Designing a minibinder against a Tenacibaculum DUF4265 protein

The target is a DUF4265 domain-containing protein from Tenacibaculum.

Target sequence: MKKILFEYEILDEFGVESIWTTSLGNDVYRIENIPFYAKEYAYKDLVKVKKINDSLYVDVLYEESGNSVIRILFNEEDLDLKQEVTSELERLGCGWEGSNIDRLISINVPKNIDYSEVEDFLIKGELLETFEYEEACISEKHQEDNNE

Starting binder sequence: MSIAEELIDLALQALRARDREAAAALLEIIGAFSRANPGDPNRSRLLQARVMILSFLEFGDARPSYDPDQVRR

Predicted starting complex, target first:
Amino acid sequence: MKKILFEYEILDEFGVESIWTTSLGNDVYRIENIPFYAKEYAYKDLVKVKKINDSLYVDVLYEESGNSVIRILFNEEDLDLKQEVTSELERLGCGWEGSNIDRLISINVPKNIDYSEVEDFLIKGELLETFEYEEACISEKHQEDNNE
Amino acid sequence: MSIAEELIDLALQALRARDREAAAALLEIIGAFSRANPGDPNRSRLLQARVMILSFLEFGDARPSYDPDQVRR
């Protein structure tokens, strides 16, 4: 696997995130970890890359995987509930990764999972004030899951 | 400008000034506002402001960086 850089915007600032990828040839790479700060990219998305000096950067989305990404920010007083929250998301079929900020995790919602069940859980967690979440990248399939 | 937008602007000002006390206070105020206003159209930006503050308070840089070799679970 190869690390590729994602230049992202957060409010009025720019940052860079490293993401593991697999080369598929013709400058197409598949994302192999869940993005934390780059928005509108999901686990297993295909991207085109560009080389700047000796570094590879994401250039554009090539093909959506259909997976979605949720970011969860735990309230400080409820960080001890992180294992229970991630275990329930795993039971629902999601994956997750921790960041260098203890209160922040990233969730992969696979294409095949009914997003409405995941969203119901997320809404409950916010109502209980355990955490807050953002929909960093919601696939077309998962958007349709909420339409009835 | 909405209250959420004013809070975000204050957070950015505190971060630019490297004012740790103001940033810490704004982290709590923004969190309380966000929990009280779950339908606010700025909820993603309010969360991002808190992530920037947390990054600043822990690492001295409001621009978070991530390397997957440092994955924590």

All structures and outcomes here are computed from models of the interface, not measured.

The first design makes the substitution Arg72His in the binder's C-terminal tail, and predicted binding is essentially unchanged. Arginine forms a salt bridge with target Asp102 and hydrogen bonds to the backbone of target Gly98 and Ser99, while histidine holds no lasting contact. Those bonds apparently add little, perhaps because they are exposed to water. The starting binder remains the parent sequence.

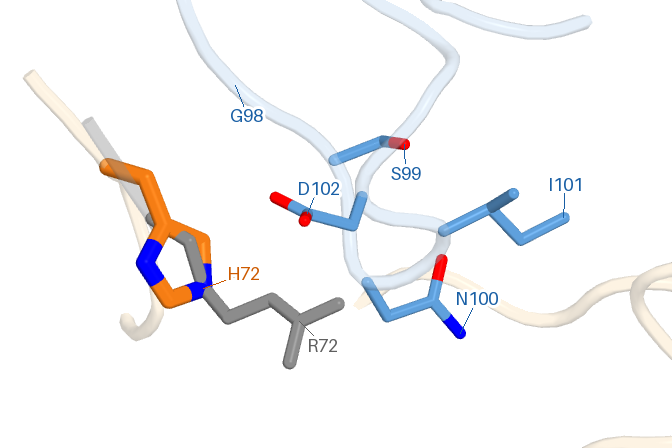
Arg72His beside target Gly98, Ser99 and Asp102, with the old side chain gray, the new one orange and target residues blue. In every panel, a dashed line is a polar contact in that particular model; the discussion ignores those that don't recur across predictions.

Leu47Phe + Leu54Ile + Phe59Met, all in helix 3, is predicted to be harmless but is not adopted. Phe47 extends leucine's contacts to target Arg71, Leu104 and Glu134. Ile54 trades target Ile101 for Leu73, and Met59 picks up Ile101. Rearranging these hydrophobic contacts brings no net benefit.

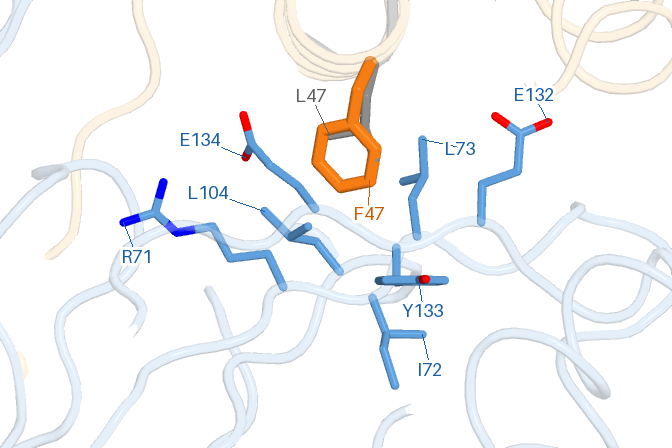
Leu47Phe among target Arg71, Leu73, Leu104 and Glu132 to Glu134.

With Ser65Trp, in the tail, the design ranks about the same, and serine stays. The indole ring rests against target Asn100, but the existing hydrogen bond to that residue comes from the binder's backbone, which either amino acid can supply.

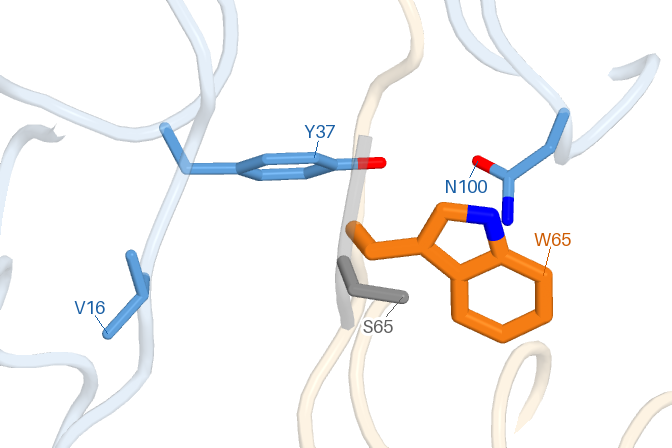
Ser65Trp near target Val16, Tyr37 and Asn100.

Arg50Gln, in helix 3, is expected to give a stronger binder. Glutamine still lies against target Leu73 and replaces the salt bridge to target Glu132 with a hydrogen bond. Binder Arg35 now takes over that salt bridge, although it loses its bond to target Asn75 and approaches the like charge of target Arg103. A plausible reading is that a neutral residue at 50 relieves competition between positive side chains. This design becomes the parent sequence.

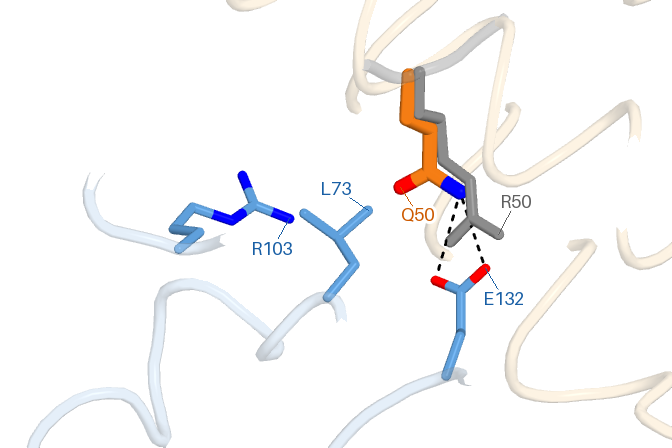
Arg50Gln with target Leu73, Arg103 and Glu132.

The modelled interaction gets weaker with Arg16Phe + Arg45Leu + Ser55Phe. Position 16, in helix 1, is off the interface either way, and in helix 3 Leu45 meets target Leu11 as arginine does. Where Ser55 only grazes target Ile101, phenylalanine reaches target Tyr37, Asn100 and Ile101, while binder Phe59 loses touch with Asn100. Crowding is possible, but no substitution is isolated, and all are dropped.

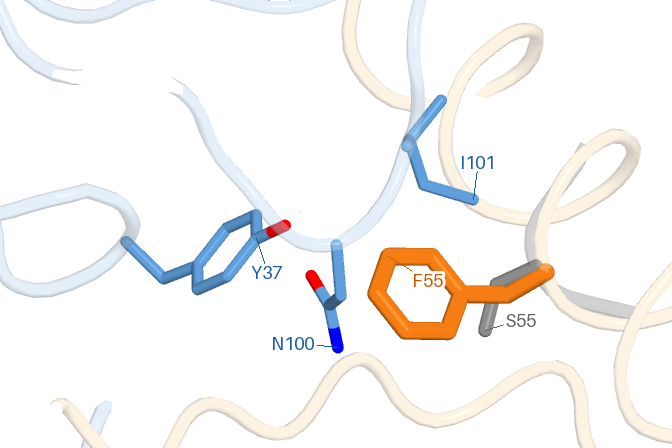
Ser55Phe with target Tyr37, Asn100 and Ile101.

Phe59Glu, in helix 3, leaves predicted binding about level and is set aside. The ring's contact with target Asn100 becomes a hydrogen bond, while binder Ser65 loses its own bond to Asn100. This polar loop seems to accept either kind of neighbor.

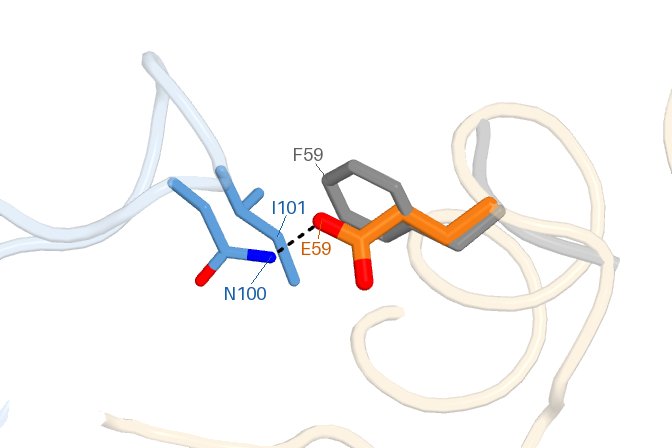
Phe59Glu beside target Asn100 and Ile101.

Predicted binding is improved by Ser44Asn + Leu47Met + Tyr66Asn. In helix 3, Asn44 gives up serine's hydrogen bonds to target Lys39 and Glu134 and simply leans on Glu134. Flexible Met47 keeps leucine's contacts and adds target Arg71 and Ile72. In the tail, Asn66 loses tyrosine's contact with target Tyr37 and its backbone pairing with target Ser18, but bonds to the backbone of target Asn100. Binder Arg35 also regains target Asn75. The credit cannot be divided, and all three enter the parent sequence.

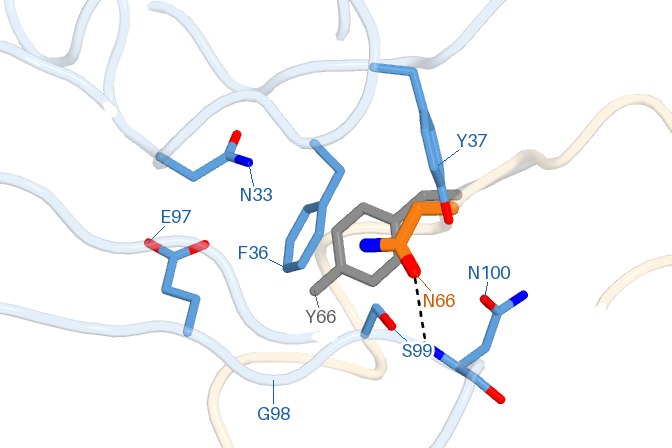
Tyr66Asn among target Phe36, Tyr37, Ser99 and Asn100.

Pro38Ser, in the loop after helix 2, makes no appreciable difference to the prediction. Both residues touch target Glu126, so proline's rigidity seems unnecessary for that contact, though binder Arg35 loses its bond to target Asn75. Proline is retained.

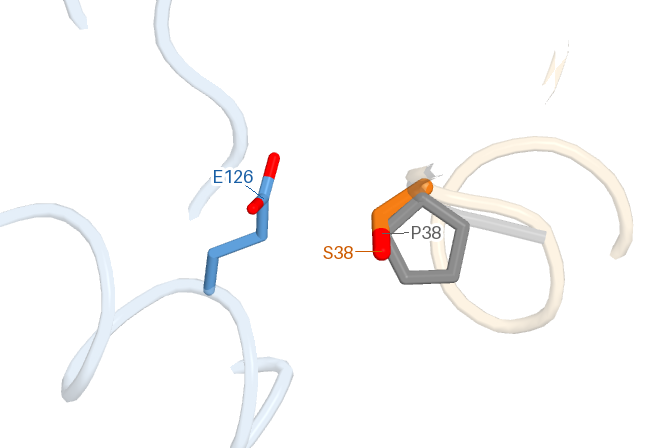
Pro38Ser next to target Glu126.

Arg43Lys + Gln48His + Glu58Asn + Asn66Leu ranks better. In helix 3, Lys43 preserves the salt bridge to target Glu126 and the bond to the backbone of target Tyr133. His48 keeps glutamine's contacts with target Ile10 and Leu11 and its hydrogen bond to target Glu134, against which it now also rests. Asn58 only brushes target Ile101, but removes a negative charge near an acidic protein. In the tail, Leu66 restores backbone pairing with target Ser18 and offers a nonpolar side chain to target Phe36, while binder Pro68 gains target Ile19. A better seated tail may contribute, and the whole set joins the parent sequence.

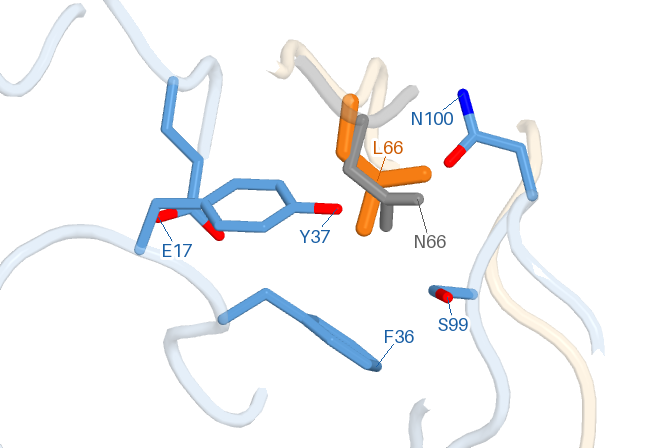
Asn66Leu with target Phe36, Tyr37, Ser99 and Asn100.

Leu54Phe + Leu66Phe + Asp67Gln is predicted to be harmful. Phe54, in helix 3, has the same partners as leucine. In the tail, Phe66 loses the backbone pairing with target Ser18, neutral Gln67 cannot keep the salt bridge to target Lys3, and binder Pro68 slips off target Ser18 and Ile19. The tail appears to loosen from this strand, though no single substitution can be blamed. None is kept.

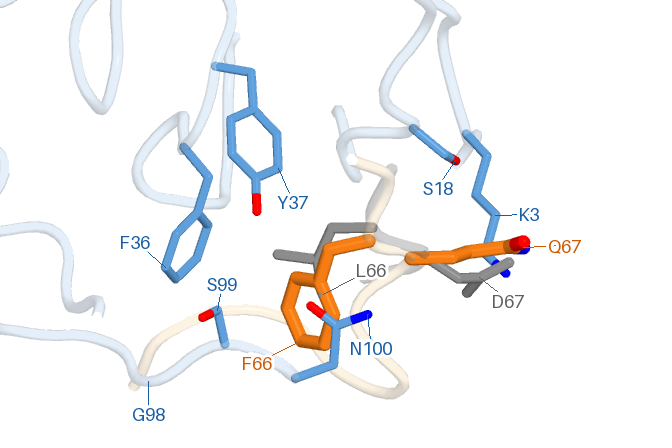
Leu66Phe + Asp67Gln near target Lys3, Ser18 and Phe36.

Arg73Lys, at the binder's last residue, ranks alongside the parent sequence without replacing it. Arginine only skims target Trp96, whereas lysine forms a salt bridge with target Glu97. An ion pair at a mobile chain end may be worth little.

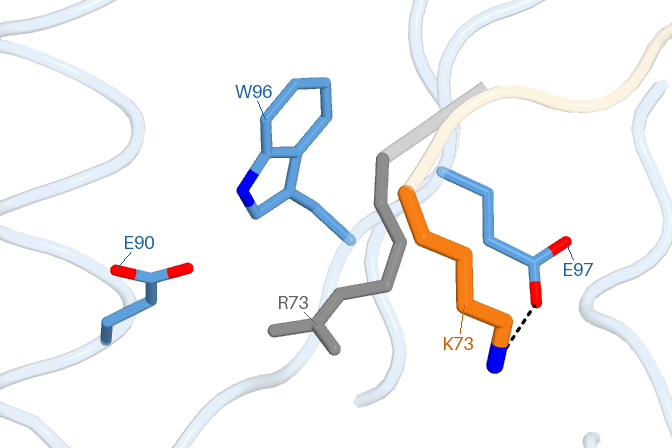
Arg73Lys near target Glu90, Trp96 and Glu97.

For Ala32Arg + Met47Leu + Gln70Asp, predicted binding is again about unchanged. Position 32, in helix 2, stays clear of the target, and Asp70 loses only faint tail contacts with target Gly98 and Asn100. Leu47 withdraws from target Arg71, Ile72 and Glu134, which suggests that methionine's extra reach is not essential. The parent sequence stands.

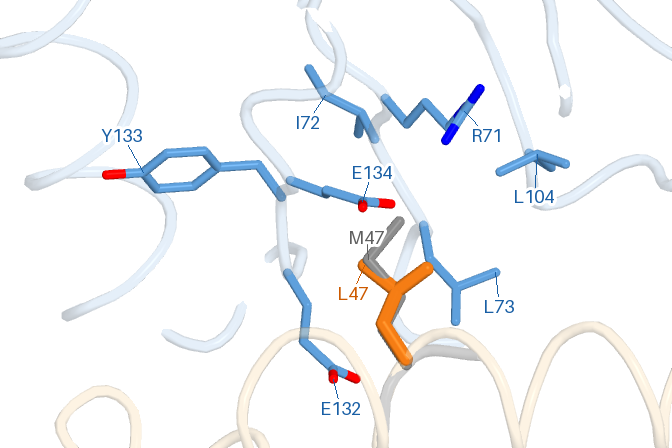
Met47Leu among target Arg71, Ile72, Leu73 and Glu132 to Glu134.

Leu12Pro + Val51Lys + Phe59Asn is expected to be a much weaker binder and is discarded. The binder docks differently: Pro12 moves from target Leu11 to Asp59 and Val60, Lys51 from target Leu104 to Glu40, and Asn59 from target Asn100 to the stretch from Glu9 to Asp12. Proline can disrupt helix 1, and lysine puts a charge on a hydrophobic contact of helix 3, so either could upset the original arrangement.

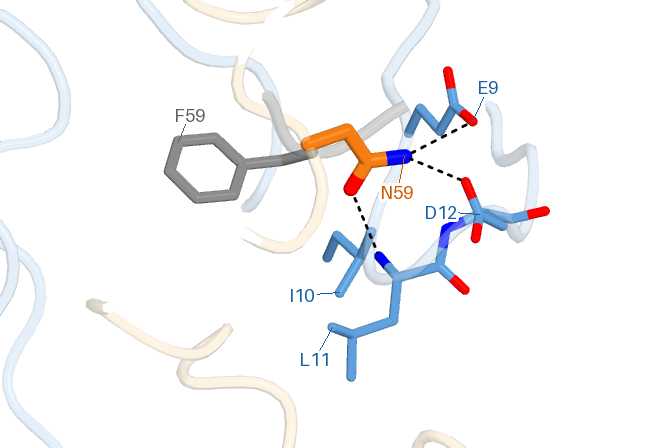
Phe59Asn near target Glu9 to Asp12, with the old binder laid onto the new pose.

The modelled interaction gets far weaker with Lys43Tyr + Met47Trp + His48Phe + Pro68Trp. In helix 3, Tyr43 reduces the salt bridge with target Glu126 to a hydrogen bond, Trp47 gains target Leu104 but loses Ile72 and Tyr133, and Phe48 cannot hydrogen bond to target Glu134. In the tail, Trp68 leaves target Lys3, Ser18 and Ile19 for Asn33 and Glu97. Binder Val51 also loses target Leu104, hinting that the combined bulk unseats the helix. These substitutions are left behind.

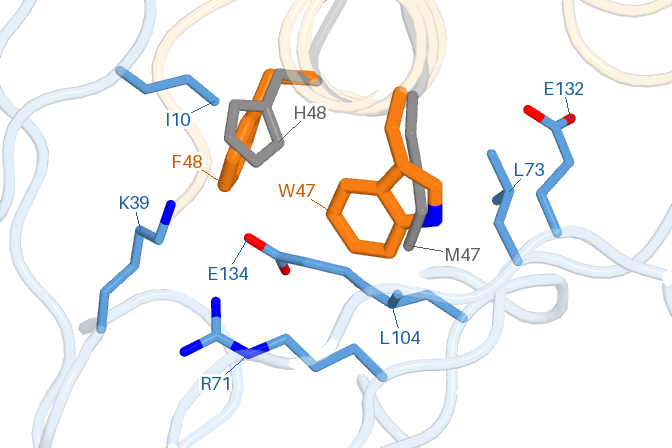
Met47Trp + His48Phe among target Ile10, Leu73, Leu104 and Glu134.

Predicted binding is reduced by His48Arg + Leu54His + Val71Asn + Arg72Gly, so the parent sequence is kept. In helix 3, Arg48 gains a salt bridge to target Glu134 but sits near positive target Lys39, and His54 adds a hydrogen bond to target Arg103. In the tail, Asn71 bonds to target Glu97, while Gly72 loses the salt bridge to target Asp102. Since Arg72His loses that bridge harmlessly, charge repulsion or a more flexible tail may be a likelier cause.

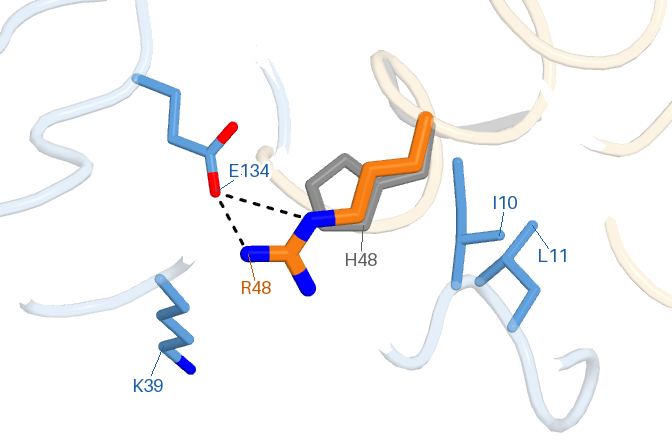
His48Arg with target Ile10, Leu11, Lys39 and Glu134.

Arg35Leu + Asn44His + His48Met is predicted to be harmless, though it is not carried forward. Leu35, in helix 2, still touches target Asn75, Glu129 and Glu132, shedding both arginine's polar bonds and its like-charge encounter with target Arg103. In helix 3, His44 stays against target Glu134, while Met48 keeps target Ile10 and exchanges Leu11 and Glu134 for Arg71. Gains and losses may cancel.

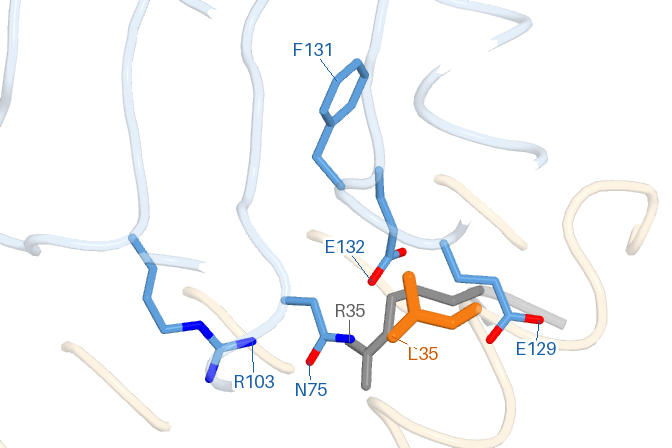
Arg35Leu near target Asn75, Arg103, Glu129 and Glu132.

Arg45Thr, in helix 3, leaves the ranking much as it is and is not taken up. Threonine still touches target Leu11, although binder Ile8 no longer does. This contact seems to need neither length nor charge.

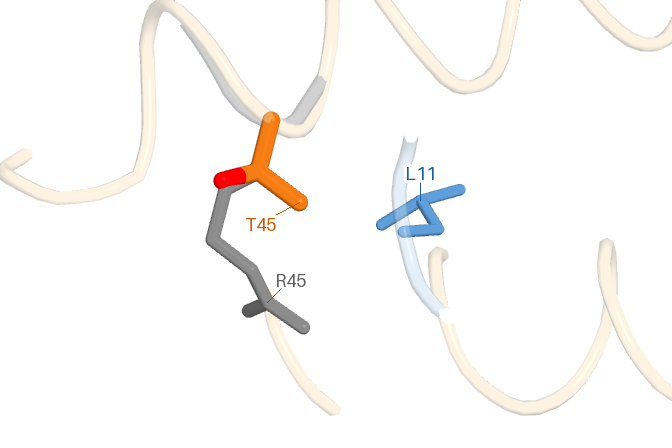
Arg45Thr beside target Leu11.

With Leu54Gln, also in helix 3, predicted binding holds steady, and leucine stays. Glutamine keeps the contact with target Ile101 and hydrogen bonds to target Arg103, where leucine merely rests against it. The site appears to tolerate polar and nonpolar side chains of moderate size.

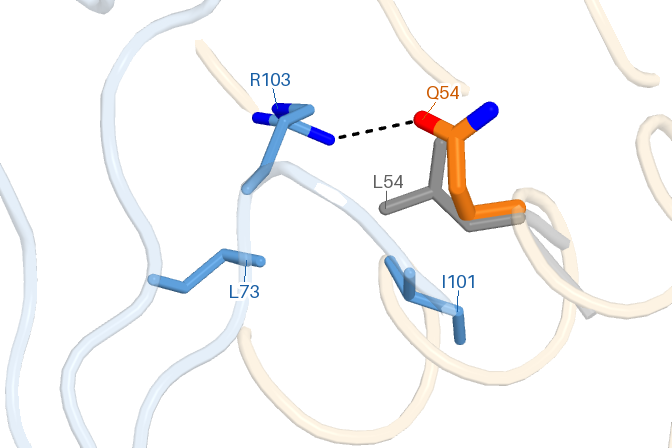
Leu54Gln with target Leu73, Ile101 and Arg103.

The best design carries Arg43Lys + Ser44Asn + Leu47Met + Gln48His + Arg50Gln + Glu58Asn + Tyr66Leu and is expected to be a much stronger binder than the starting one.

Best binder sequence: MSIAEELIDLALQALRARDREAAAALLEIIGAFSRANPGDPNKNRLMHAQVMILSFLNFGDARPSLDPDQVRR

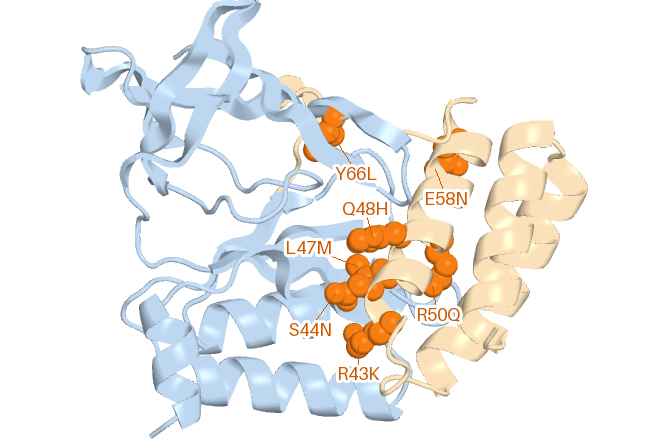
The whole final complex, with the target pale blue, the binder pale orange and side chains that differ from the start as orange spheres.

The predictions favor a helix 3 with moderately sized nonpolar residues at its center: methionine or leucine at 47 against target Leu73, Val51 against target Leu104, and Met52 against target Ile10 and Leu11. Around these, they favor lysine or arginine at 43 for target Glu126, histidine at 48 for target Glu134, with methionine tolerated, and neutral glutamine at 50 beside target Glu132. Gln50 is the only improvement isolated by a single substitution.

In the tail, the favored arrangement has Leu66 against target Phe36 with its backbone paired to target Ser18, Asp67 and Asp69 facing target Lys3, and Pro68 against target Ile19 and Trp20. Binder positions 38, 45, 54, 59, 65, 72 and 73 each accept a substitution with little predicted effect.

The predictions caution against proline in helix 1, a charge at 51, arginine at 48 near target Lys39, several new aromatic rings at once, and loss of the tail's hold on target Lys3 and Ser18. Each of these warnings comes from a design with several substitutions, so the individual causes remain inferences.